# A minibinder against a bacterial nucleotidyl transferase domain

A leucine sits where a loop runs into a helix on the target, a bacterial polymerase nucleotidyl transferase domain-containing protein. Further along that helix, more leucines give way to acidic side chains. A 72-residue minibinder faces this surface with its first helix, a loop and neighboring strands.

Target sequence: MMLREQQKVNLKIILTERLKISYSEIAEFCQRWNITELALFGSVLREDFHPNSDIDILVVYDSSCQLTLSKLLDMQEELEIKFGRAVDLVEKAMIKNPYRLANILNTYQVIYAKQ

Starting binder: MPLSRLELKALVRKKIRSYLADFSARHGLSSGTVSPLIEDYYPDHVIVRLRFRNDDGDPIDAVMTIPREELQ

Structure prediction before any mutation:
Amino acid sequence: MMLREQQKVNLKIILTERLKISYSEIAEFCQRWNITELALFGSVLREDFHPNSDIDILVVYDSSCQLTLSKLLDMQEELEIKFGRAVDLVEKAMIKNPYRLANILNTYQVIYAKQ
Amino acid sequence: MPLSRLELKALVRKKIRSYLADFSARHGLSSGTVSPLIEDYYPDHVIVRLRFRNDDGDPIDAVMTIPREELQ
């Protein structure tokens, strides 16, 4: 069983049609905020995505940097302006619920990774 | 008139920023600790869960309950 394969929508379609953002804009955002990995998860990757769906985003920060709550709120706000949609932004290392983490890691799709 | 999802989150974020400023002032916290922002939406309120760390690195949990009438 490969539910992720059955539920996946092409990444190019997601970026251009659902997020209306280029890969280079995502890379610029990640570089500016010291994000080493950015991934999508949740309904944005699936066929049941609709106009009122949130954009669920998982990030990994540079281990040499500190993420404050104020920065997290600013990042979330910036992404909401870019996407015109509500954004649920989470940092991978701070997810306490192991079932939520496992579900995300089984279904997510990375769109930016620092080289 | 119901708020859009985006408008609702923006109002909740505004409440979080106000709470954060007041909380930091009361506890003398320096910046540098991040918690996942966890928001649970119910018909009559929103619960926001925050975790800070004090100067010794110990976690401090905070829970905000925001009545929906304050999100207008």

The structures and binding effects here, however plausible, are computed and not measured. Each trial swaps binder residues in the reference, the best design so far. Residues belong to the binder unless marked as the target's.

## The first helix and the target's acidic side

Trial 1 swaps Leu6 to Val and Lys9 to Tyr, both in the first helix. Leu6 rests against target Glu80 and Gly84, while Lys9 touches target Ala86 and hydrogen-bonds to the backbone of target Val87. The pair yields a far looser predicted binder, with no reliable placement. A β-branched valine may suit the helix poorly, or tyrosine may crowd the site.

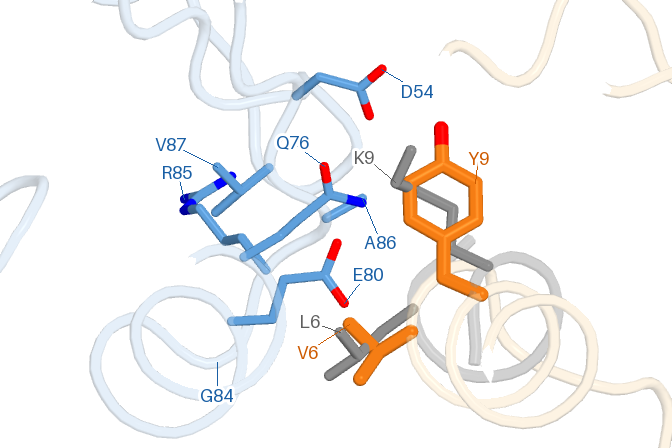
Leu6 to Val and Lys9 to Tyr, with old side chains gray, new ones orange, and target residues, including Glu80, Ala86 and Val87, blue. The close-ups each come from a single predicted structure, whose polar contacts are dashed; the text counts only contacts that most of the models share.

Trial 2 swaps Arg17 to His and Arg51 to Gly. Helical Arg17 lies on target Leu73 and forms salt bridges with target Asp74 and Glu77; Arg51, in the second strand, has no lasting contact. These swaps are expected to weaken the complex greatly. No dependable arrangement emerges, perhaps because histidine cannot maintain the bridges or glycine loosens the strand.

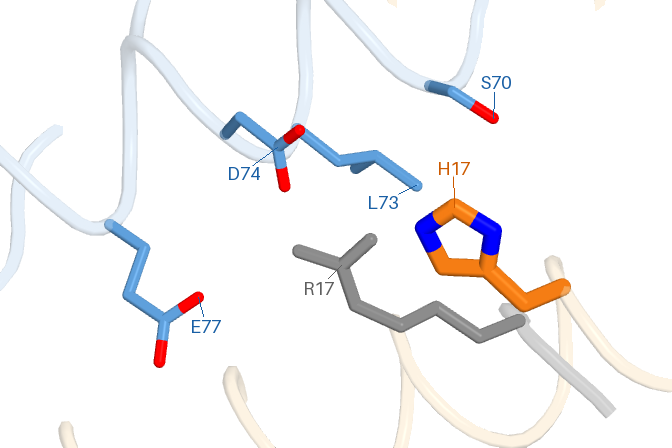
Arg17 to His beside target Leu73, Asp74 and Glu77.

## The strands, the loop and the adjoining helix

Trial 3 swaps Ser35 to Thr in the first strand, where serine grazes target Leu69, Leu72 and Met94. In this variant the modelled interaction is about the same, and the reference stays. Thr35 settles against target Met94 and Val34 gains target Leu69, to no evident benefit.

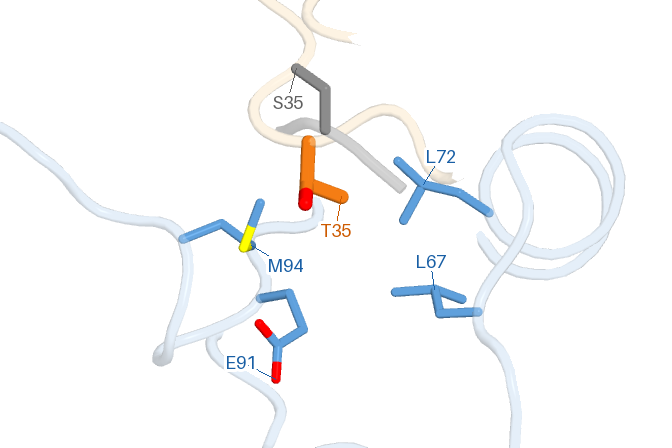
Ser35 to Thr near target Leu72, Glu91 and Met94.

Trial 4 swaps Lys9 to Ser and Pro36 to Glu. Lys9 meets target Ala86 and Val87, and Pro36, in the first strand, touches target Met94. The result is a tighter predicted binder, which becomes the reference. The binder shifts: Ser9 hydrogen-bonds to target Glu80, Glu36 contacts target Val90, and Arg13 gains a hydrogen bond to target Gln76. The new seating may explain the gain, but neither swap is isolated.

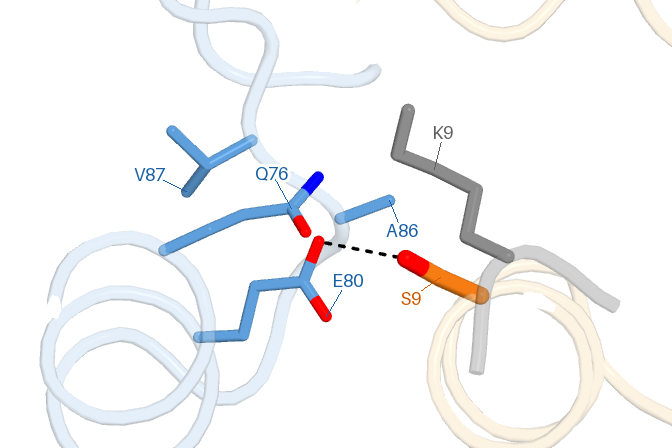
Lys9 to Ser among target Gln76, Glu80, Ala86 and Val87.

Trial 5 swaps Arg13 to Gln, Pro59 to Arg and Asp61 to Ser. Helical Arg13 lies across target Leu73 and Glu77, bonds to target Gln76 and pairs with target Glu80. In the third strand, Pro59 touches target Met94 and Asp61 has no steady partner. The set is expected to weaken the complex severely. Placement becomes uncertain, and losing the charge opposite target Glu80 is one plausible cause.

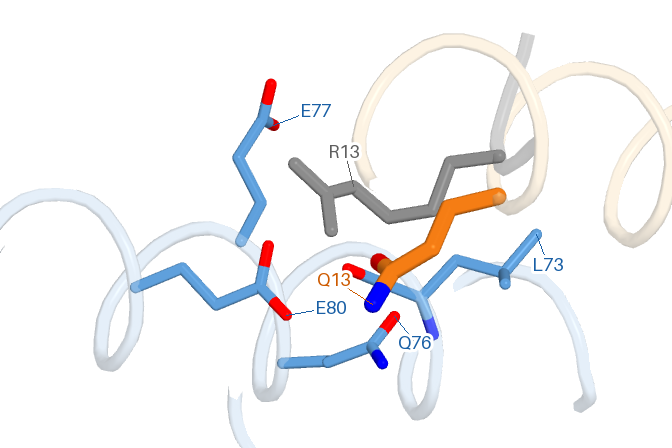
Arg13 to Gln, overlaid on the earlier pose, with target Gln76, Glu77 and Glu80.

Trial 6 swaps Arg26 to Glu and Thr33 to Leu. Helical Arg26 makes no regular contact, and Thr33, in the loop, touches target Gln66. Here the computed interaction is strengthened, and both swaps carry forward. Leu33 reaches target Gln66 and Leu67, and Val34 adds packing against target Leu67 and Met94, although the first strand releases target Val90 and Glu91. Nonpolar loop packing may be responsible, but an indirect effect of Glu26, still out of contact, remains possible.

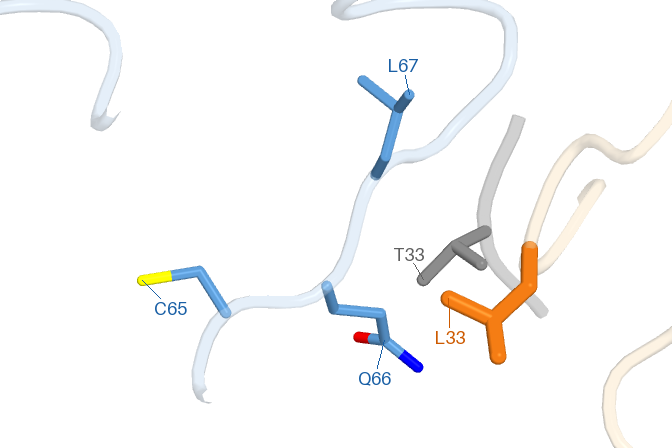
Thr33 to Leu beside target Cys65, Gln66 and Leu67.

Trial 7 swaps Leu33 to Tyr, Glu36 to Lys and Leu37 to Glu. Leu33 contacts target Gln66 and Leu67, Glu36 brushes target Met94, and Leu37, in the first strand, covers target Leu69 and Leu72. Together they yield a looser predicted binder. Tyr33 moves to target Leu72, Lys36 skims target Gln76, Glu37 disengages, and Val34 loses its backbone hydrogen bond to target Leu67. A carboxylate probably sits poorly among leucines, though the disturbed loop may matter too.

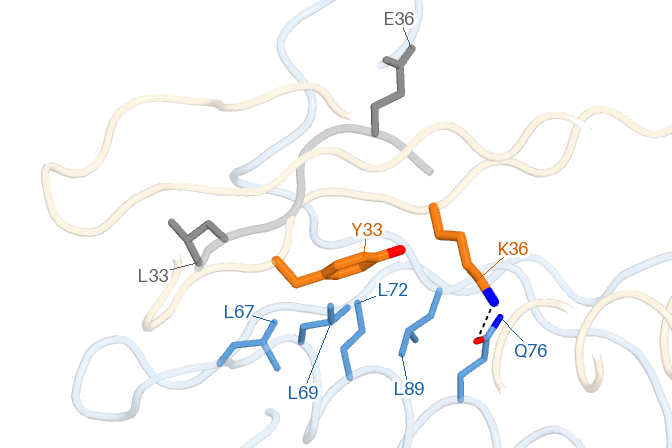
Leu33 to Tyr and Glu36 to Lys near target Leu67, Leu72 and Gln76, with the old binder overlaid on the new pose.

## Around the target's leucine-bearing helix

Trial 8 swaps Leu20 to Phe, Ala25 to Lys and Leu50 to Met. Leu20 in the helix and Leu50 in the second strand both touch target Leu69; helical Ala25 has no stable contact. The combination is expected to strengthen the complex and becomes the reference. Phe20 and Met50 keep hold of target Leu69, Ile16 joins them, and Gly32 bonds to its backbone. Glu39 also bonds to target Gln76, while Lys25 stays free. A snugger enclosure of the leucine is the likely reason, with individual credit unresolved.

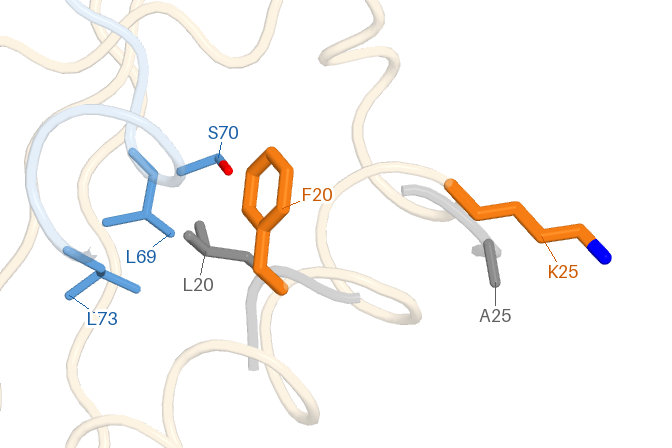
Leu20 to Phe and Ala25 to Lys, with target Leu69, Ser70 and Leu73.

Trial 9 swaps Arg5 to Asp, Arg17 to His and Glu39 to Asp. Arg5, early in the helix, pairs with target Asp54 and touches target Ala86. Arg17 bridges target Asp74 and Glu77, and Glu39, in the first strand, bonds to target Gln76. In this variant the predicted interaction is much weakened, with no trustworthy pose. Removing positive charges and setting an aspartate against target Asp54 probably spoils the electrostatic match.

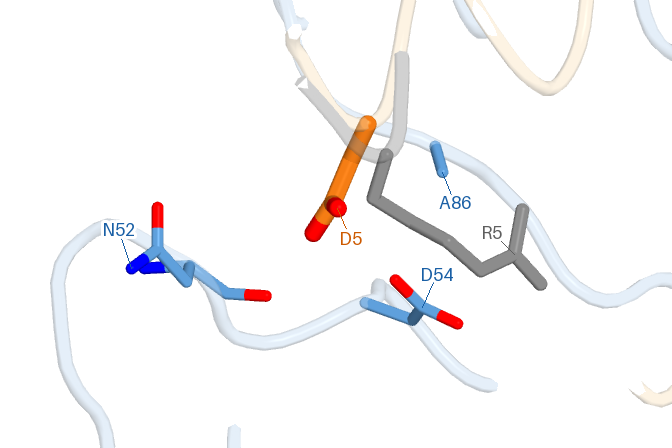
Arg5 to Asp, overlaid on the earlier pose, near target Asn52, Asp54 and Ala86.

Trial 10 swaps Ile16 to Trp and Ser31 to Thr. Helical Ile16 contacts target Leu69 and Leu73, and loop residue Ser31 grazes target Thr68. The pair yields a far looser binder in the model, which cannot place it reliably. The indole may be too large for this space, though Thr31 is not tested separately.

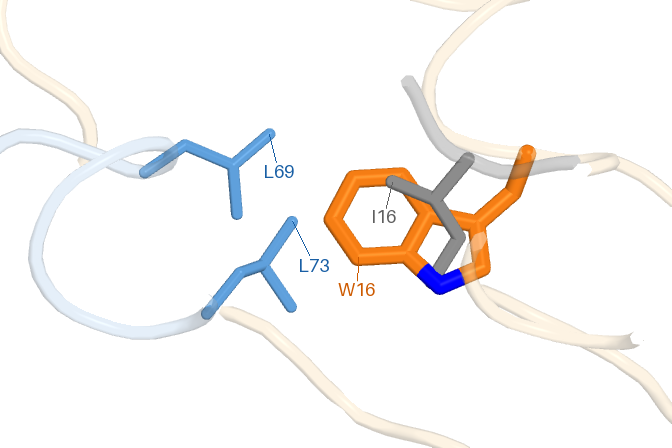
Ile16 to Trp with target Leu69 and Leu73.

Trial 11 swaps Arg13 to Lys alone, at the position contacting target Leu73, Gln76, Glu77 and Glu80. The swap is expected to weaken the complex. Lysine keeps the salt bridge to target Glu80, but neither it nor Glu39 hydrogen-bonds to target Gln76, and Met50 leaves target Leu69. Charge alone seems insufficient; arginine's branched tip can serve several partners at once.

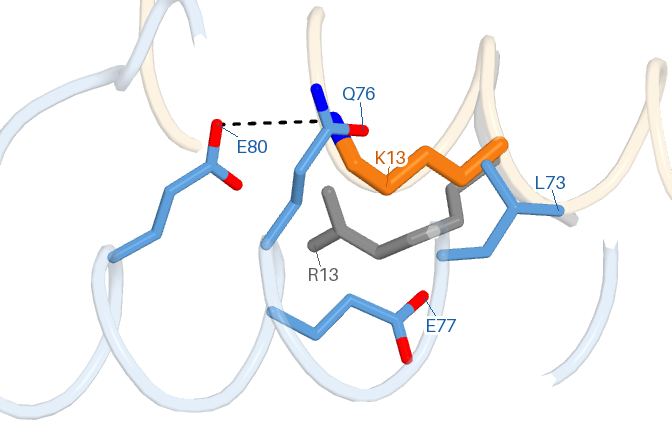
Arg13 to Lys facing target Leu73, Gln76, Glu77 and Glu80.

Trial 12 swaps Ser35 to Phe, where serine now skims target Glu91 and Met94. In this variant the computed interaction is weakened. The ring gains no real packing, and Arg51 comes close to the like charge of target Lys96. Repulsion may contribute, but the contacts offer no firm explanation.

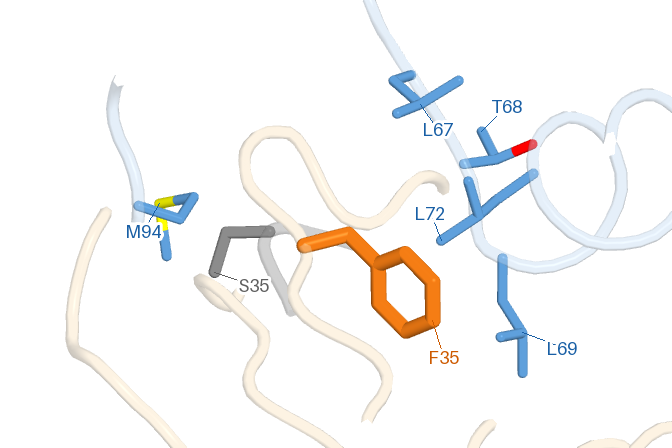
Ser35 to Phe near target Leu67, Leu72 and Met94.

Trial 13 swaps Phe20 to Asp, replacing a ring that rests on target Leu69. This yields a much looser predicted binder. Aspartate hardly reaches the leucine, Gly32 loses its backbone bond, and Val34 loses its packing against target Leu67. A nonpolar side chain here apparently both covers the leucine and helps seat the loop.

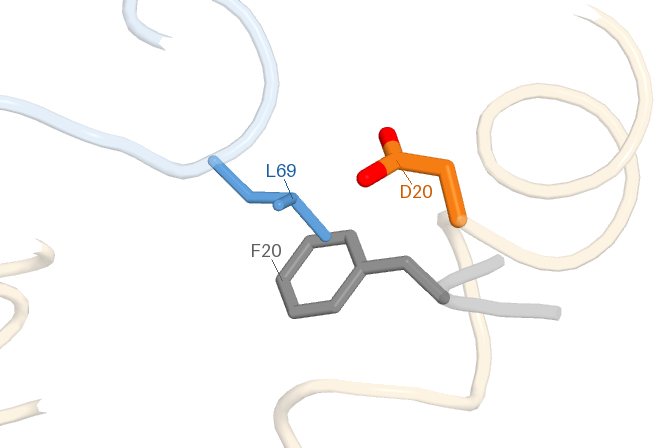
Phe20 to Asp opposite target Leu69.

Trial 14 swaps Arg17 to Gly, removing the side chain that spans target Leu73, Asp74 and Glu77. The swap is expected to weaken the complex sharply. Its salt bridges vanish, only a faint touch on target Leu73 remains, and Arg13 loses its bond to target Gln76. Lost charge pairing would also fit the His17 variants, and glycine may additionally destabilize the helix.

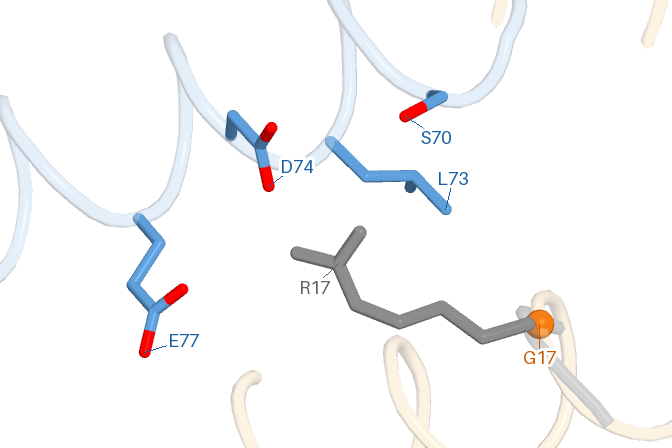
Arg17 to Gly beside target Leu73, Asp74 and Glu77.

Trial 15 swaps Arg13 to His, Leu33 to Met and Ser35 to Leu. Arg13 bonds to target Gln76 and Glu80, Leu33 touches target Gln66, and Ser35 grazes target Glu91 and Met94. Here the modelled interaction is greatly weakened. His13 hydrogen-bonds to target Glu77 but forms no salt bridge, Met33 makes only glancing contact, and Gly32 loses its backbone bond. These losses probably outweigh the packing of Leu35 against target Met94.

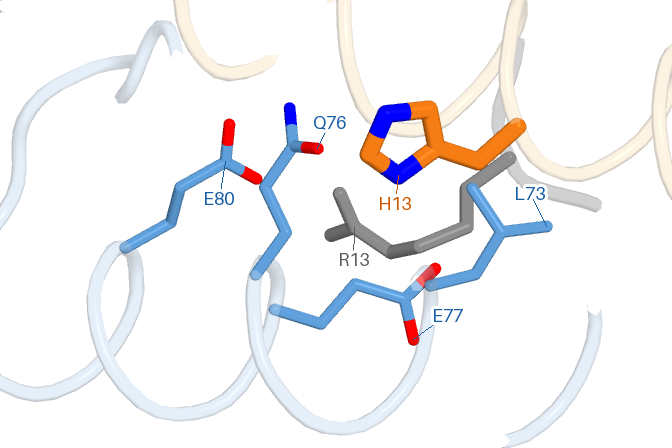
Arg13 to His with target Gln76, Glu77 and Glu80.

## The loop pairing and the edges of the site

Trial 16 swaps Val34 to Ile, Met50 to Trp and Arg68 to Ile. Val34 pairs backbones with target Leu67 and lies against target Leu67, Thr68 and Leu69. Met50 touches target Leu69, and Arg68, in another loop, has no persistent contact. The set yields a far looser predicted binder. Ile34 and Trp50 keep the same partners, Ile68 stays free, and Glu39 loses target Gln76. The contacts do not explain so large a drop.

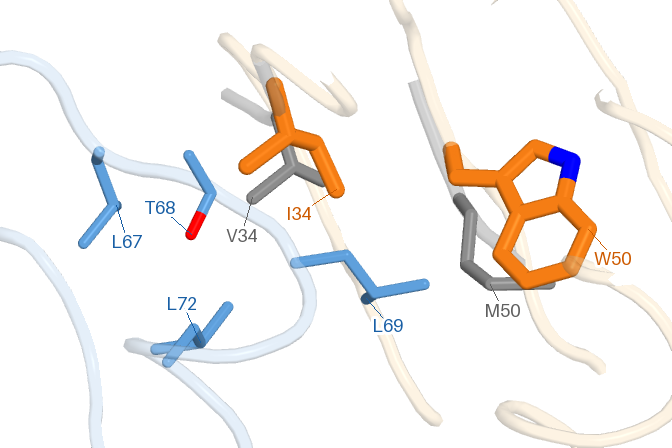
Val34 to Ile and Met50 to Trp around target Leu67, Thr68 and Leu69.

Trial 17 swaps Val34 to Ile alone, against the same target stretch from Leu67 to Leu69. The swap is expected to strengthen the complex and enters the reference. Ile34 retains the backbone bond and also reaches target Met94, plausibly through its extra carbon. Glu39 again loses target Gln76, so that bond looks dispensable. The drop in trial 16 therefore points to Trp50 or Ile68, with crowding by tryptophan the likelier cause.

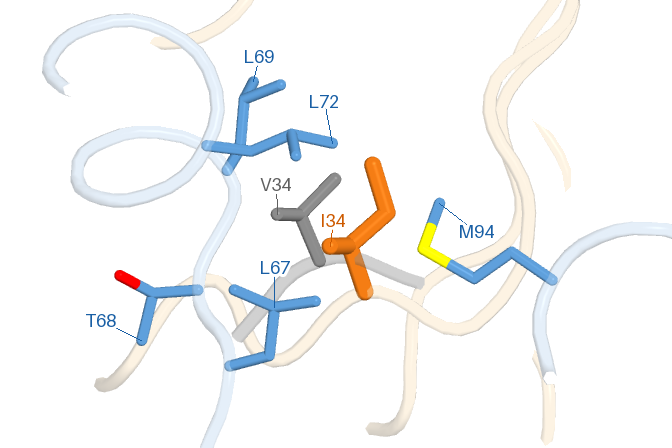
Val34 to Ile with target Leu67, Leu69 and Met94.

Trial 18 swaps Arg13 to His, Leu37 to Phe and Phe52 to Tyr. Arg13 bonds to target Gln76 and Glu80, Leu37 touches target Leu72, and Phe52, in the second strand, meets target Leu69. In this variant the predicted interaction is much weakened, and no convincing pose forms. This agrees with the other Arg13 replacements, although either aromatic swap could add crowding.

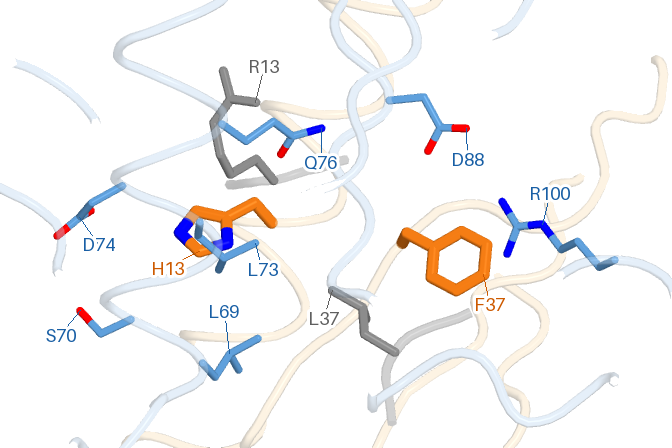
Leu37 to Phe and Arg13 to His, overlaid on the earlier pose, near target Leu69, Leu73 and Gln76.

Trial 19 swaps Leu6 to Phe and Leu37 to Met. Leu6 lies against target Glu80, Gly84 and Arg85, and Leu37 against target Leu72. The pair yields a looser predicted binder. Phe6 keeps the same partners and Met37 adds target Leu73, so the contacts leave the decline unexplained.

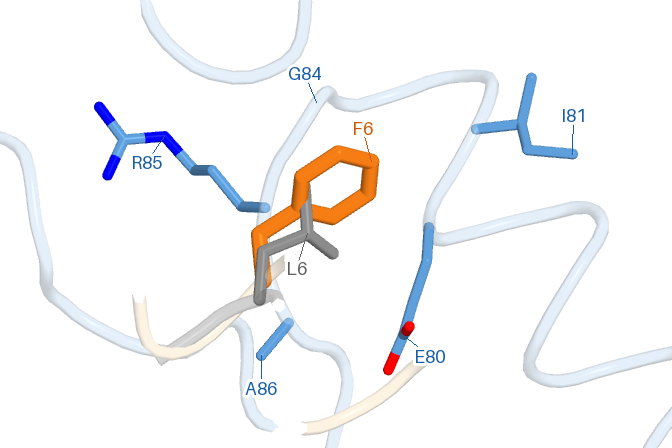
Leu6 to Phe beside target Glu80, Gly84 and Arg85.

## The whole interface

The best design is that of trial 17, predicted to bind far better than the start. It carries Lys9 to Ser, Leu20 to Phe, Ala25 to Lys, Arg26 to Glu, Thr33 to Leu, Val34 to Ile, Pro36 to Glu and Leu50 to Met.

Final binder: MPLSRLELSALVRKKIRSYFADFSKEHGLSSGLISELIEDYYPDHVIVRMRFRNDDGDPIDAVMTIPREELQ

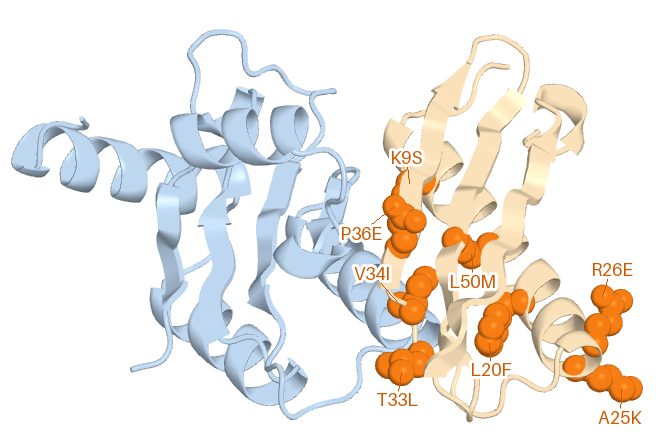
The final complex, with the target pale blue, the binder pale orange, and side chains that differ from the start as orange spheres.

The predictions favor a helix that presents arginines to the target's acids: Arg5 to target Asp54, Arg13 to target Glu80, and Arg17 to target Asp74 and Glu77. Single swaps support Arg13 and Arg17 most directly, and even lysine falls short at position 13. Nearby, Leu6 and a small, polar Ser9 also meet target Glu80.

They also favor a nonpolar enclosure of target Leu69, built from Ile16, Phe20, Ile34, Met50 and Phe52, with Leu37 on target Leu72 and Leu33 on target Gln66. The loop holds the target backbone through Gly32 and Ile34, where isoleucine is preferred to valine.

The predictions argue against removing those arginines, putting an acid among the target's leucines, or placing phenylalanine at position 35. Tryptophan at position 16 or 50 also looks best avoided, although each is tried only alongside other swaps.